The target is a thermonuclease family protein from Ascidiaceihabitans sp., possibly just one domain of it.

Target sequence: MSGLPIRLNGLDGPELDERGGKAGKRFMQGLVLHKPVQCELTGAKTYDRWVGTCYFNGVDIAQIAVSEGHARDCPRYSRGRYKKFETSASRRIRRKSYCR

Starting nanobody, numbered sequentially along its chain: QVQLVESGGGLVQAGGSLRLSCAASGSTLDFFIMGWYRQAPGKQRELVATILDGGFIEYADSVKGRFTISRDNAKNTVYLQMNSLKPEDTAVYYCRHLEIADGKLHVYWGQGTQVTVSS

The two are predicted to dock like this:
């Protein structure tokens, strides 16, 4: 999920150059703007970002991204944690093969 | 408990305008995300517009430039100004509200208001 300095663990979302990627980036930037977001890092790193789970007021912001149609669950890494928050919009996102 | 009440729907000719309102009651209100969705017969419910507490706004491509979402935090109300209406805008319009309270995300939906655009 673009738009954060941390890659959110367990999400599958459009890359910046894919349909919906720029909108997802803008959404995430607007979501966290001027908010005290607390992140717990897993210790893993992608090419340019650490992997983690981020919270605002006790709520995992990945849940919000999924419920708003900007990402879907990535079961390989989430163990299905975000599936219940998926909408028809989020389910229309093309699933990456590594998320199976 | 939070209750969401939509108003402003109805029958309007193509090219016309309607203003939908959604008033929230029973909430003490860190309204985090407010929005409008719609569902036409035989179609899936789709996002129309959403507005975040920081002012970020998103529109569906099909309504961009014709619809305007706004919020009045003092009244706990979200509005959808719908201009240049088309028959394809005919749907039940639902207000949706997300609130964070006690470390939990709460999702509320209104009962919906019918908008019918005749040609």
């Amino acid at each position: 999920m673009s738009g954060l300095p941390i890659r959110l663990n367990g999400l599958d979302g459009p890359e910046l150059d894919e349909r919906g990627g720029k909108a997802g980036k803008r959404f995430m930037q607007g979501l966290v703007l001027h908010k005290p977001v607390q992140c717990e890092l897993t210790g893993a790193k992608t090419y340019d970002r650490w992997v983690g789970t981020c919270y605002f007021n006790g709520v995992d912001i990945a849940q919000i991204a999924v419920s708003e149609g900007h990402a879907r669950d990535c079961p390989r890494y989430s163990r299905g944690r975000y599936k219940k928050f998926e909408t028809s919009a989020s389910r229309r996102i093309r699933r990456k093969s590594y998320c199976r | 408990q939070v209750q969401l009440v939509e108003s402003g729907g109805g029958l309007v000719q193509a090219g016309g305008s309607l203003r939908l309102s959604c008033a929230a009651s029973g909430s003490t209100l860190d309204f985090f995300i407010m929005g409008w969705y719609r569902q036409a017969p035989g179609k899936q419910r789709e996002l129309v517009a959403t507005i975040l507490d920081g002012g970020f706004i998103e529109y569906a491509d099909s309504v961009k430039g014709r619809f305007t979402i706004s919020r009045d935090n003092a009244k706990n109300t979200v509005y959808l100004q719908m201009n240049s209406l088309k028959p394809e805008d005919t749907a039940v319009y639902y207000c949706r509200h997300l609130e964070i309270a006690d470390g939990k995300l709460h999702v509320y939906w209104g009962q919906g208001t019918q908008v019918t655009v005749s040609s």

Every structure and outcome here comes from computation, so "favorable" and "unfavorable" describe predicted interfaces, with no measured affinity behind them.

Round 1 introduced G103R and K104R in the nanobody's CDR3, and predicted affinity stayed about level. Gly103 had only grazed the target's loop at Asn57, Gly58 and Val59, whereas Arg103 packed against Gly58. Position 104 skimmed the target's Val59 as either lysine or arginine. Neither arginine found a salt bridge, and the starting design was kept.

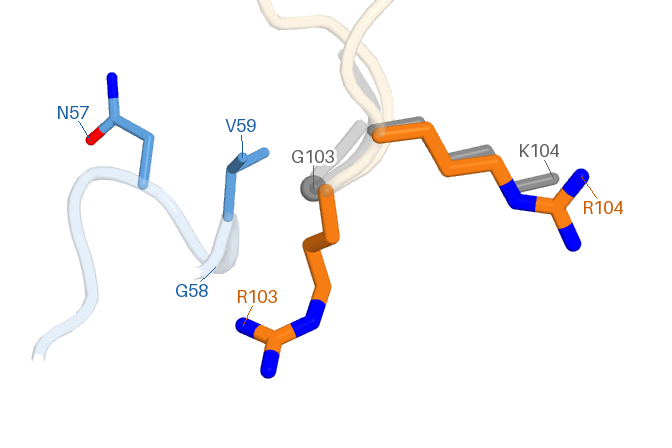
G103R and K104R beside the target's Asn57, Gly58 and Val59, with old side chains in gray, new ones in orange and target residues in blue. Dashes in these pictures mark polar contacts in a single prediction; the text goes by what most predictions agree on, which may be fewer bonds.

Round 2 put T50E and F56E into CDR2. The pair was computed to be strongly unfavorable. The binder's Phe56 had rested on Arg26, Phe27 and Gly30 of a target helix, and Thr50 had sat at the edge of the target's Glu68. The variant had no reliable pose. Replacing a greasy ring with a charge may have been costly, as may placing one acid near another.

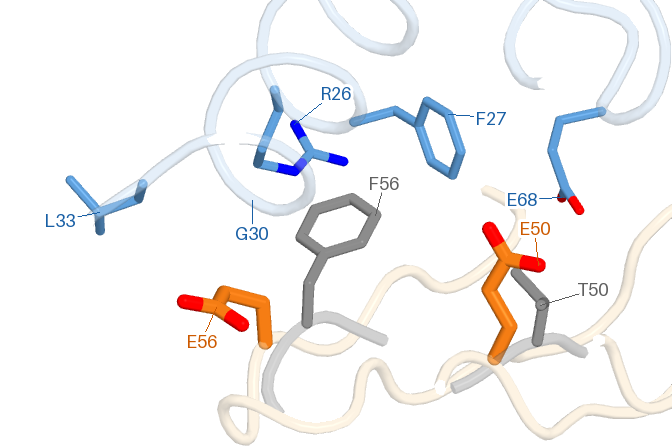
F56E and T50E with the target's Arg26, Phe27, Gly30, Leu33 and Glu68.

In round 3, F32V in CDR1 and G103P in CDR3 lowered predicted affinity. The binder's Phe32 had covered the target's Leu31, Lys35, Phe56 and Ile64, but valine, probably too short, made no consistent contact. Pro103 only brushed the target's Gly58 and Val59. The neighboring binder residues Phe31 and Ile33 picked up contacts, while the hydrogen bond from framework Gln44 to the target's Arg92 disappeared.

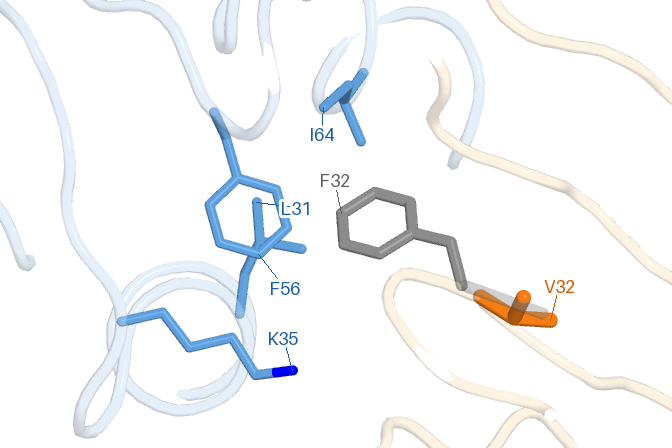
F32V with the target's Leu31, Lys35, Phe56 and Ile64.

Round 4 paired T50H in CDR2 with G103N in CDR3, a combination computed to be roughly neutral. His50 formed a hydrogen bond to the target's Glu68, which threonine had hardly reached, and Asn103 settled against the target's Gly58. A new hydrogen bond may do little more than replace one to water, which could explain the flat result. Neither mutation was kept.

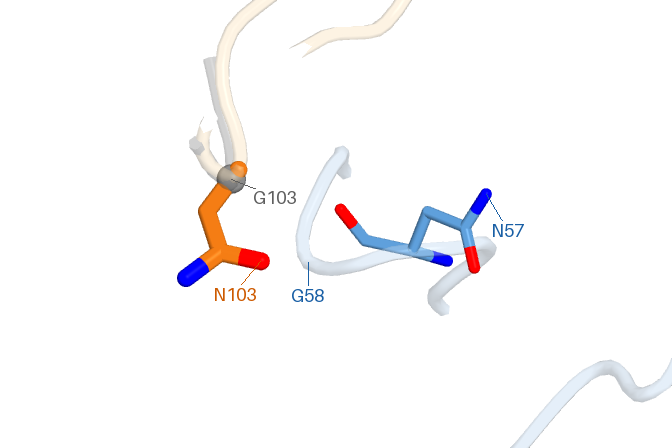
G103N next to the target's Asn57 and Gly58.

Round 5 tried L52V and E58I in CDR2, and predicted affinity hardly moved. Leu52 had packed on the target's Phe27 and Leu31, while the shorter valine only grazed Phe27. Ile58 gave up glutamate's hydrogen bond to the target's His70 and leaned on Phe27 instead. The binder's Phe31 also took over much of Phe32's packing. Gains and losses perhaps canceled, and the starting design stayed in place.

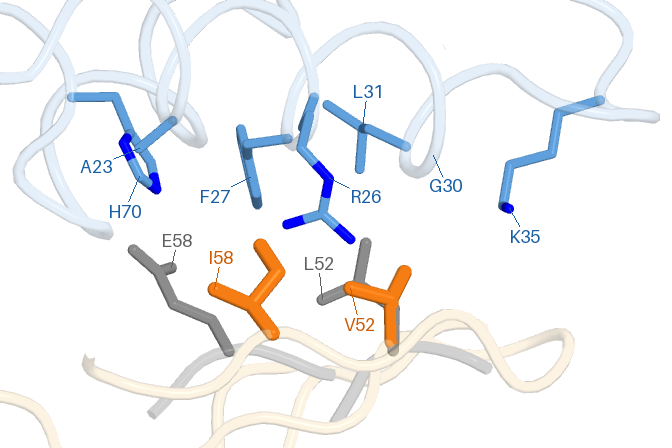
L52V and E58I among target residues including Phe27, Leu31 and His70.

Round 6 combined F56L in CDR2 with G103R in CDR3. Predicted affinity increased, making this the best design so far. Leu56 kept the packing on the target's Arg26 and Phe27, though not on Gly30, and Arg103 again lay against the target's Gly58. The binder's Gln44 and Leu105 lost their contacts with Arg92 and Ile64, respectively. Since G103R had been part of a neutral pair in round 1, a better fit of leucine against the helix is plausible, although it was not tested alone.

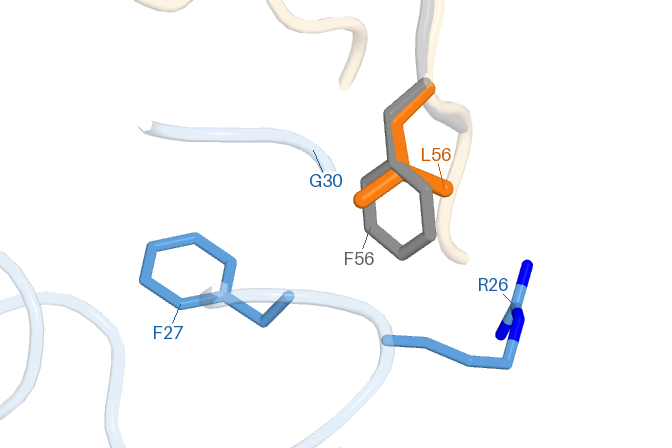
F56L against the target's Arg26, Phe27 and Gly30.

Built on that design, round 7 made I33Q in CDR1 and L98S in CDR3, and predicted affinity fell sharply. Ile33 had packed against the target's Phe27 and Glu68, and Leu98 had lightly touched Glu68. No dependable pose emerged. Both mutations exchanged hydrocarbon for a polar group, so lost nonpolar packing is a reasonable guess.

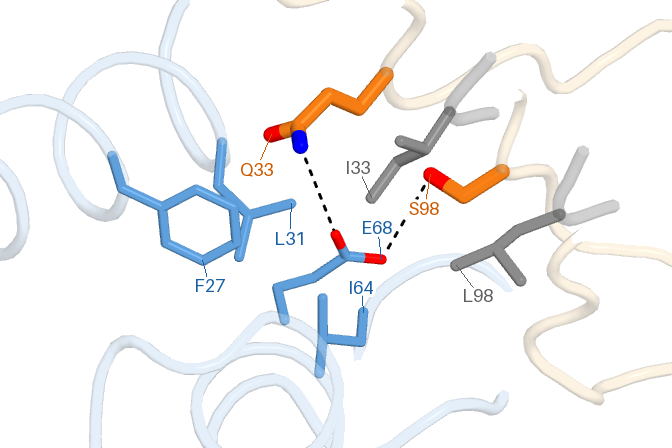
I33Q and L98S with the target's Phe27, Leu31, Ile64 and Glu68.

In round 8, I33V in CDR1 and L56S in CDR2 were computed to be highly unfavorable. The binder's Ile33 and Leu56 had both leaned on the target's Phe27, with Ile33 also reaching Glu68 and Leu56 reaching Arg26. The variant could not be placed with confidence. Shortening both side chains may have left that aromatic ring poorly covered.

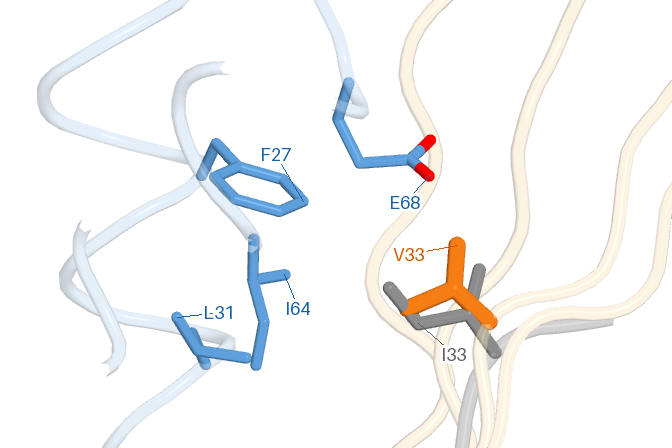
I33V near the target's Phe27, Leu31, Ile64 and Glu68.

Round 9 brought L52F in CDR2 and L105R in CDR3, and predicted affinity decreased. Phe52 met the same target residues as leucine had: Phe27, Gly30 and Leu31. Arg105 traded packing on the target's Val59 for a salt bridge with Glu68. Meanwhile, the binder's Ile33 lost Glu68, and Phe32 lost Leu31 and Ile64 as Phe31 moved in. The salt bridge apparently could not make up for the disturbed packing.

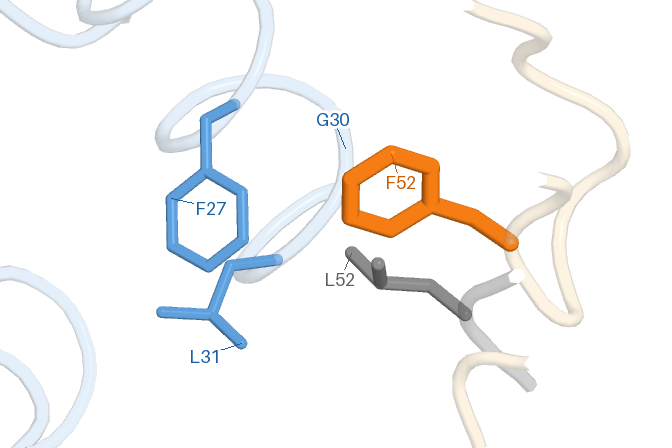
L52F with the target's Phe27, Gly30 and Leu31.

For round 10, the mutations were F32V in CDR1 and D53E in CDR2. A large decrease in predicted affinity followed. The binder's Phe32 had packed on the patch that includes the target's Lys35, and Asp53 had formed a salt bridge with that same lysine. The new pose was too uncertain to read. Glutamate keeps the charge but reaches farther, so the pair may have disrupted both ways of holding Lys35.

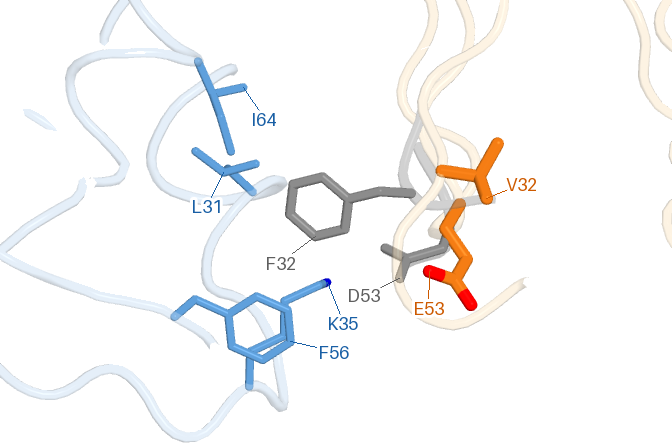
F32V and D53E with the target's Leu31, Lys35, Phe56 and Ile64.

Round 11 reversed an earlier mutation with L56F in CDR2 and added I100M in CDR3. This was computed to be very unfavorable. Leu56 had contacted the target's Arg26 and Phe27, and Ile100 the target's Phe56 and Val59, but the variant had no trustworthy pose. Earlier designs had docked with phenylalanine at binder position 56, so suspicion falls on methionine, which is more flexible than the branched isoleucine.

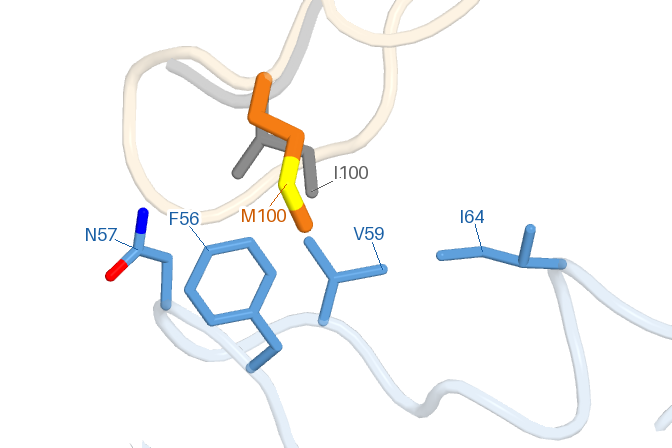
I100M with the target's Phe56, Asn57, Val59 and Ile64.

With I33H in CDR1 and L98F in CDR3, round 12 saw predicted affinity drop steeply. Ile33 had lain against the target's Phe27 and Glu68, with Leu98 just touching Glu68. No convincing pose was found for the variant. Two rigid rings may have been hard to accommodate where aliphatic side chains had been.

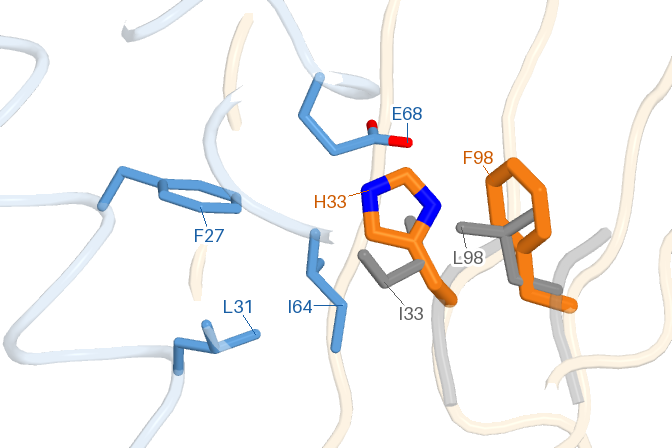
I33H and L98F, laid onto the earlier design's pose, with the target's Phe27, Leu31, Ile64 and Glu68.

Round 13 changed adjacent CDR1 residues through F32M and I33P, and the result was computed to be severely unfavorable. Between them, the original residues had spanned the target's Phe27, Leu31, Lys35, Phe56, Ile64 and Glu68. The variant's placement was unresolved. Proline restricts the backbone and lacks an amide hydrogen, so it may have distorted this stretch, though methionine's share is unknown.

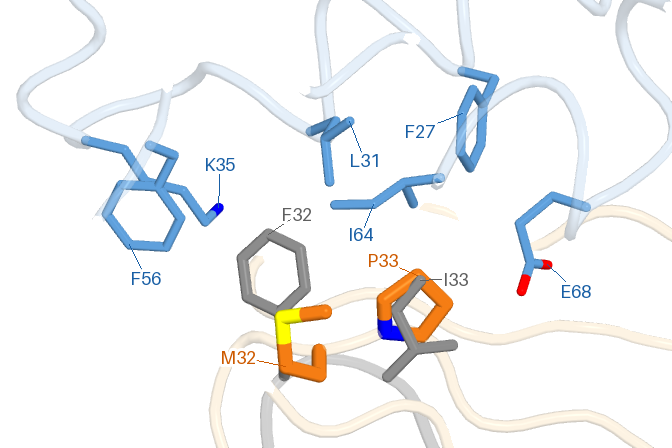
I33P and F32M with the target's Phe27, Leu31, Lys35, Phe56, Ile64 and Glu68.

Round 14 tested F32L in CDR1 with E99Q in CDR3. The pair was computed to be favorable and was carried forward. Leu32 held the target's Leu31 and Lys35 while giving up Phe56 and Ile64. Position 99 had no persistent contact as either residue. Elsewhere, the binder's Gln44 regained its hydrogen bond to Arg92, and Leu105 returned to Ile64. Leucine may offer the reach that valine lacked with less bulk than phenylalanine, but removing the charge at 99 could also have helped.

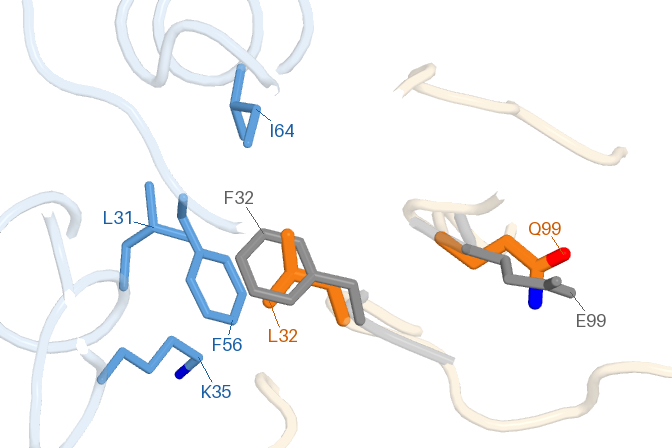
F32L and E99Q with the target's Leu31, Lys35, Phe56 and Ile64.

Round 15 placed tyrosines in CDR2 and CDR3 through L56Y and L105Y, and predicted affinity went down. Tyr56 packed on the target's Arg26 and Phe27, where leucine in the best design so far touched Arg26 and Gly30. Tyr105 kept the target's Ile64, added Ser67 and hydrogen-bonded to Glu68. However, the binder's Ile100 lost Asn57 and Arg103 lost Gly58, suggesting that the larger rings eased CDR3 away from that target loop.

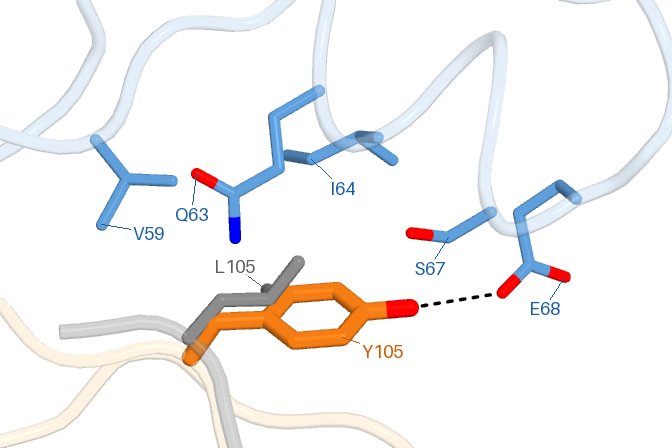
L105Y with the target's Val59, Gln63, Ile64, Ser67 and Glu68.

In round 16, L29T in CDR1 and V107I in CDR3 raised predicted affinity, and the variant became the best design so far. Position 29 made no lasting target contact before or after. Ile107 just reached the target's Ser67, whereas valine had no stable contact. The clearer change was at the binder's Leu105, which gained packing on the target's Gln63 and Phe85. The benefit may have been indirect, through how CDR3 sat, and cannot be assigned to either mutation.

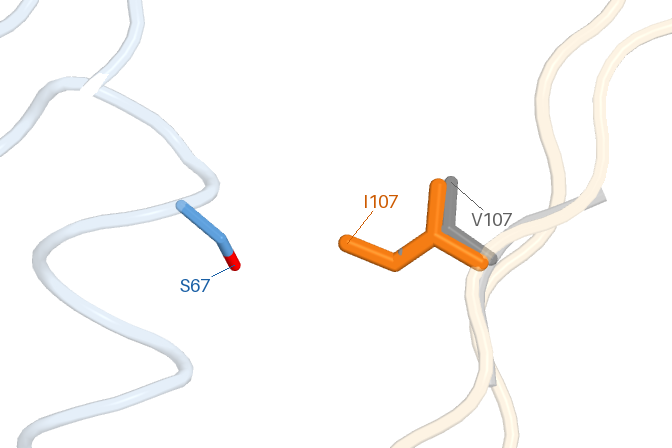
V107I beside the target's Ser67.

Round 17 made L98H and R103T, both in CDR3, and was computed to be unfavorable. Leu98 had only skirted the target's Ile64, Ser67 and Glu68. His98 hydrogen-bonded to Ser67 and Glu68 and packed on the latter, while Thr103 kept arginine's contact with the target's Gly58. But the binder's Leu56 lost Phe27 and Ile100 lost Asn57, so the new polar contacts may have come at the expense of packing elsewhere.

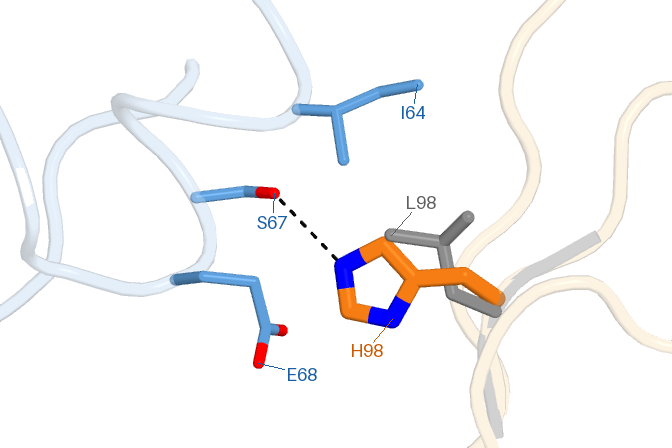
L98H with the target's Ile64, Ser67 and Glu68.

Round 18 combined L52F and L56N in CDR2. Predicted affinity decreased markedly. Phe52 again matched leucine's contacts with the target's Phe27, Gly30 and Leu31, but Asn56 left Arg26 and Phe27 and touched only Gly30. The binder's Glu58 and Leu98 gained packing on Arg26 and Glu68, respectively, and Leu105 lost Phe85. As with glutamate and serine, a polar residue at 56 seems poorly suited to this helix face, although L52F may have contributed.

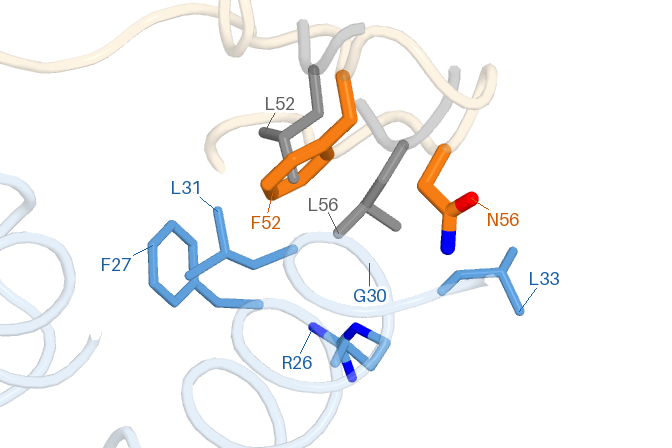
L52F and L56N with the target's Arg26, Phe27, Gly30, Leu31 and Leu33.

The best design overall came from round 16 and carried L29T, F32L, F56L, E99Q, G103R and V107I. Its interface was modelled with confidence, and its predicted affinity was far higher than the starting nanobody's.

Final sequence: QVQLVESGGGLVQAGGSLRLSCAASGSTTDFLIMGWYRQAPGKQRELVATILDGGLIEYADSVKGRFTISRDNAKNTVYLQMNSLKPEDTAVYYCRHLQIADRKLHIYWGQGTQVTVSS

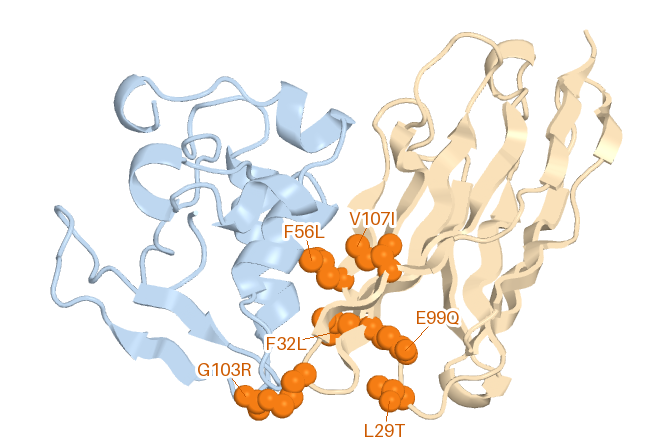
The whole final complex, with the target in pale blue, the binder in pale orange and side chains that differ from the start as orange spheres.

For this target, the predictions favor medium-sized aliphatic side chains across the interface. The binder's Leu32, Ile33, Leu52 and Leu56 cover the helix bearing the target's Arg26, Phe27, Gly30 and Leu31. In CDR3, Ile100 lies on the target's Phe56, Asn57 and Val59, and Leu105 on Gln63, Ile64 and Phe85. Position 103, beside the target's Gly58, appears more tolerant.

Around that packing, the favored design pairs binder Asp53 with target Lys35, Arg96 with Glu68 and the Ser67 backbone, Glu58 with His70, and Gln44 with Arg92. Further polar contacts to Glu68, from binder positions 50, 98 or 105, never came with a predicted gain.

The predictions argue against small polar or acidic residues at binder position 56, valine at 32, aromatic rings at 52 or 105, and replacing Ile33 or Ile100. Because mutations always came in pairs, these are tendencies, and no single substitution's effect was isolated.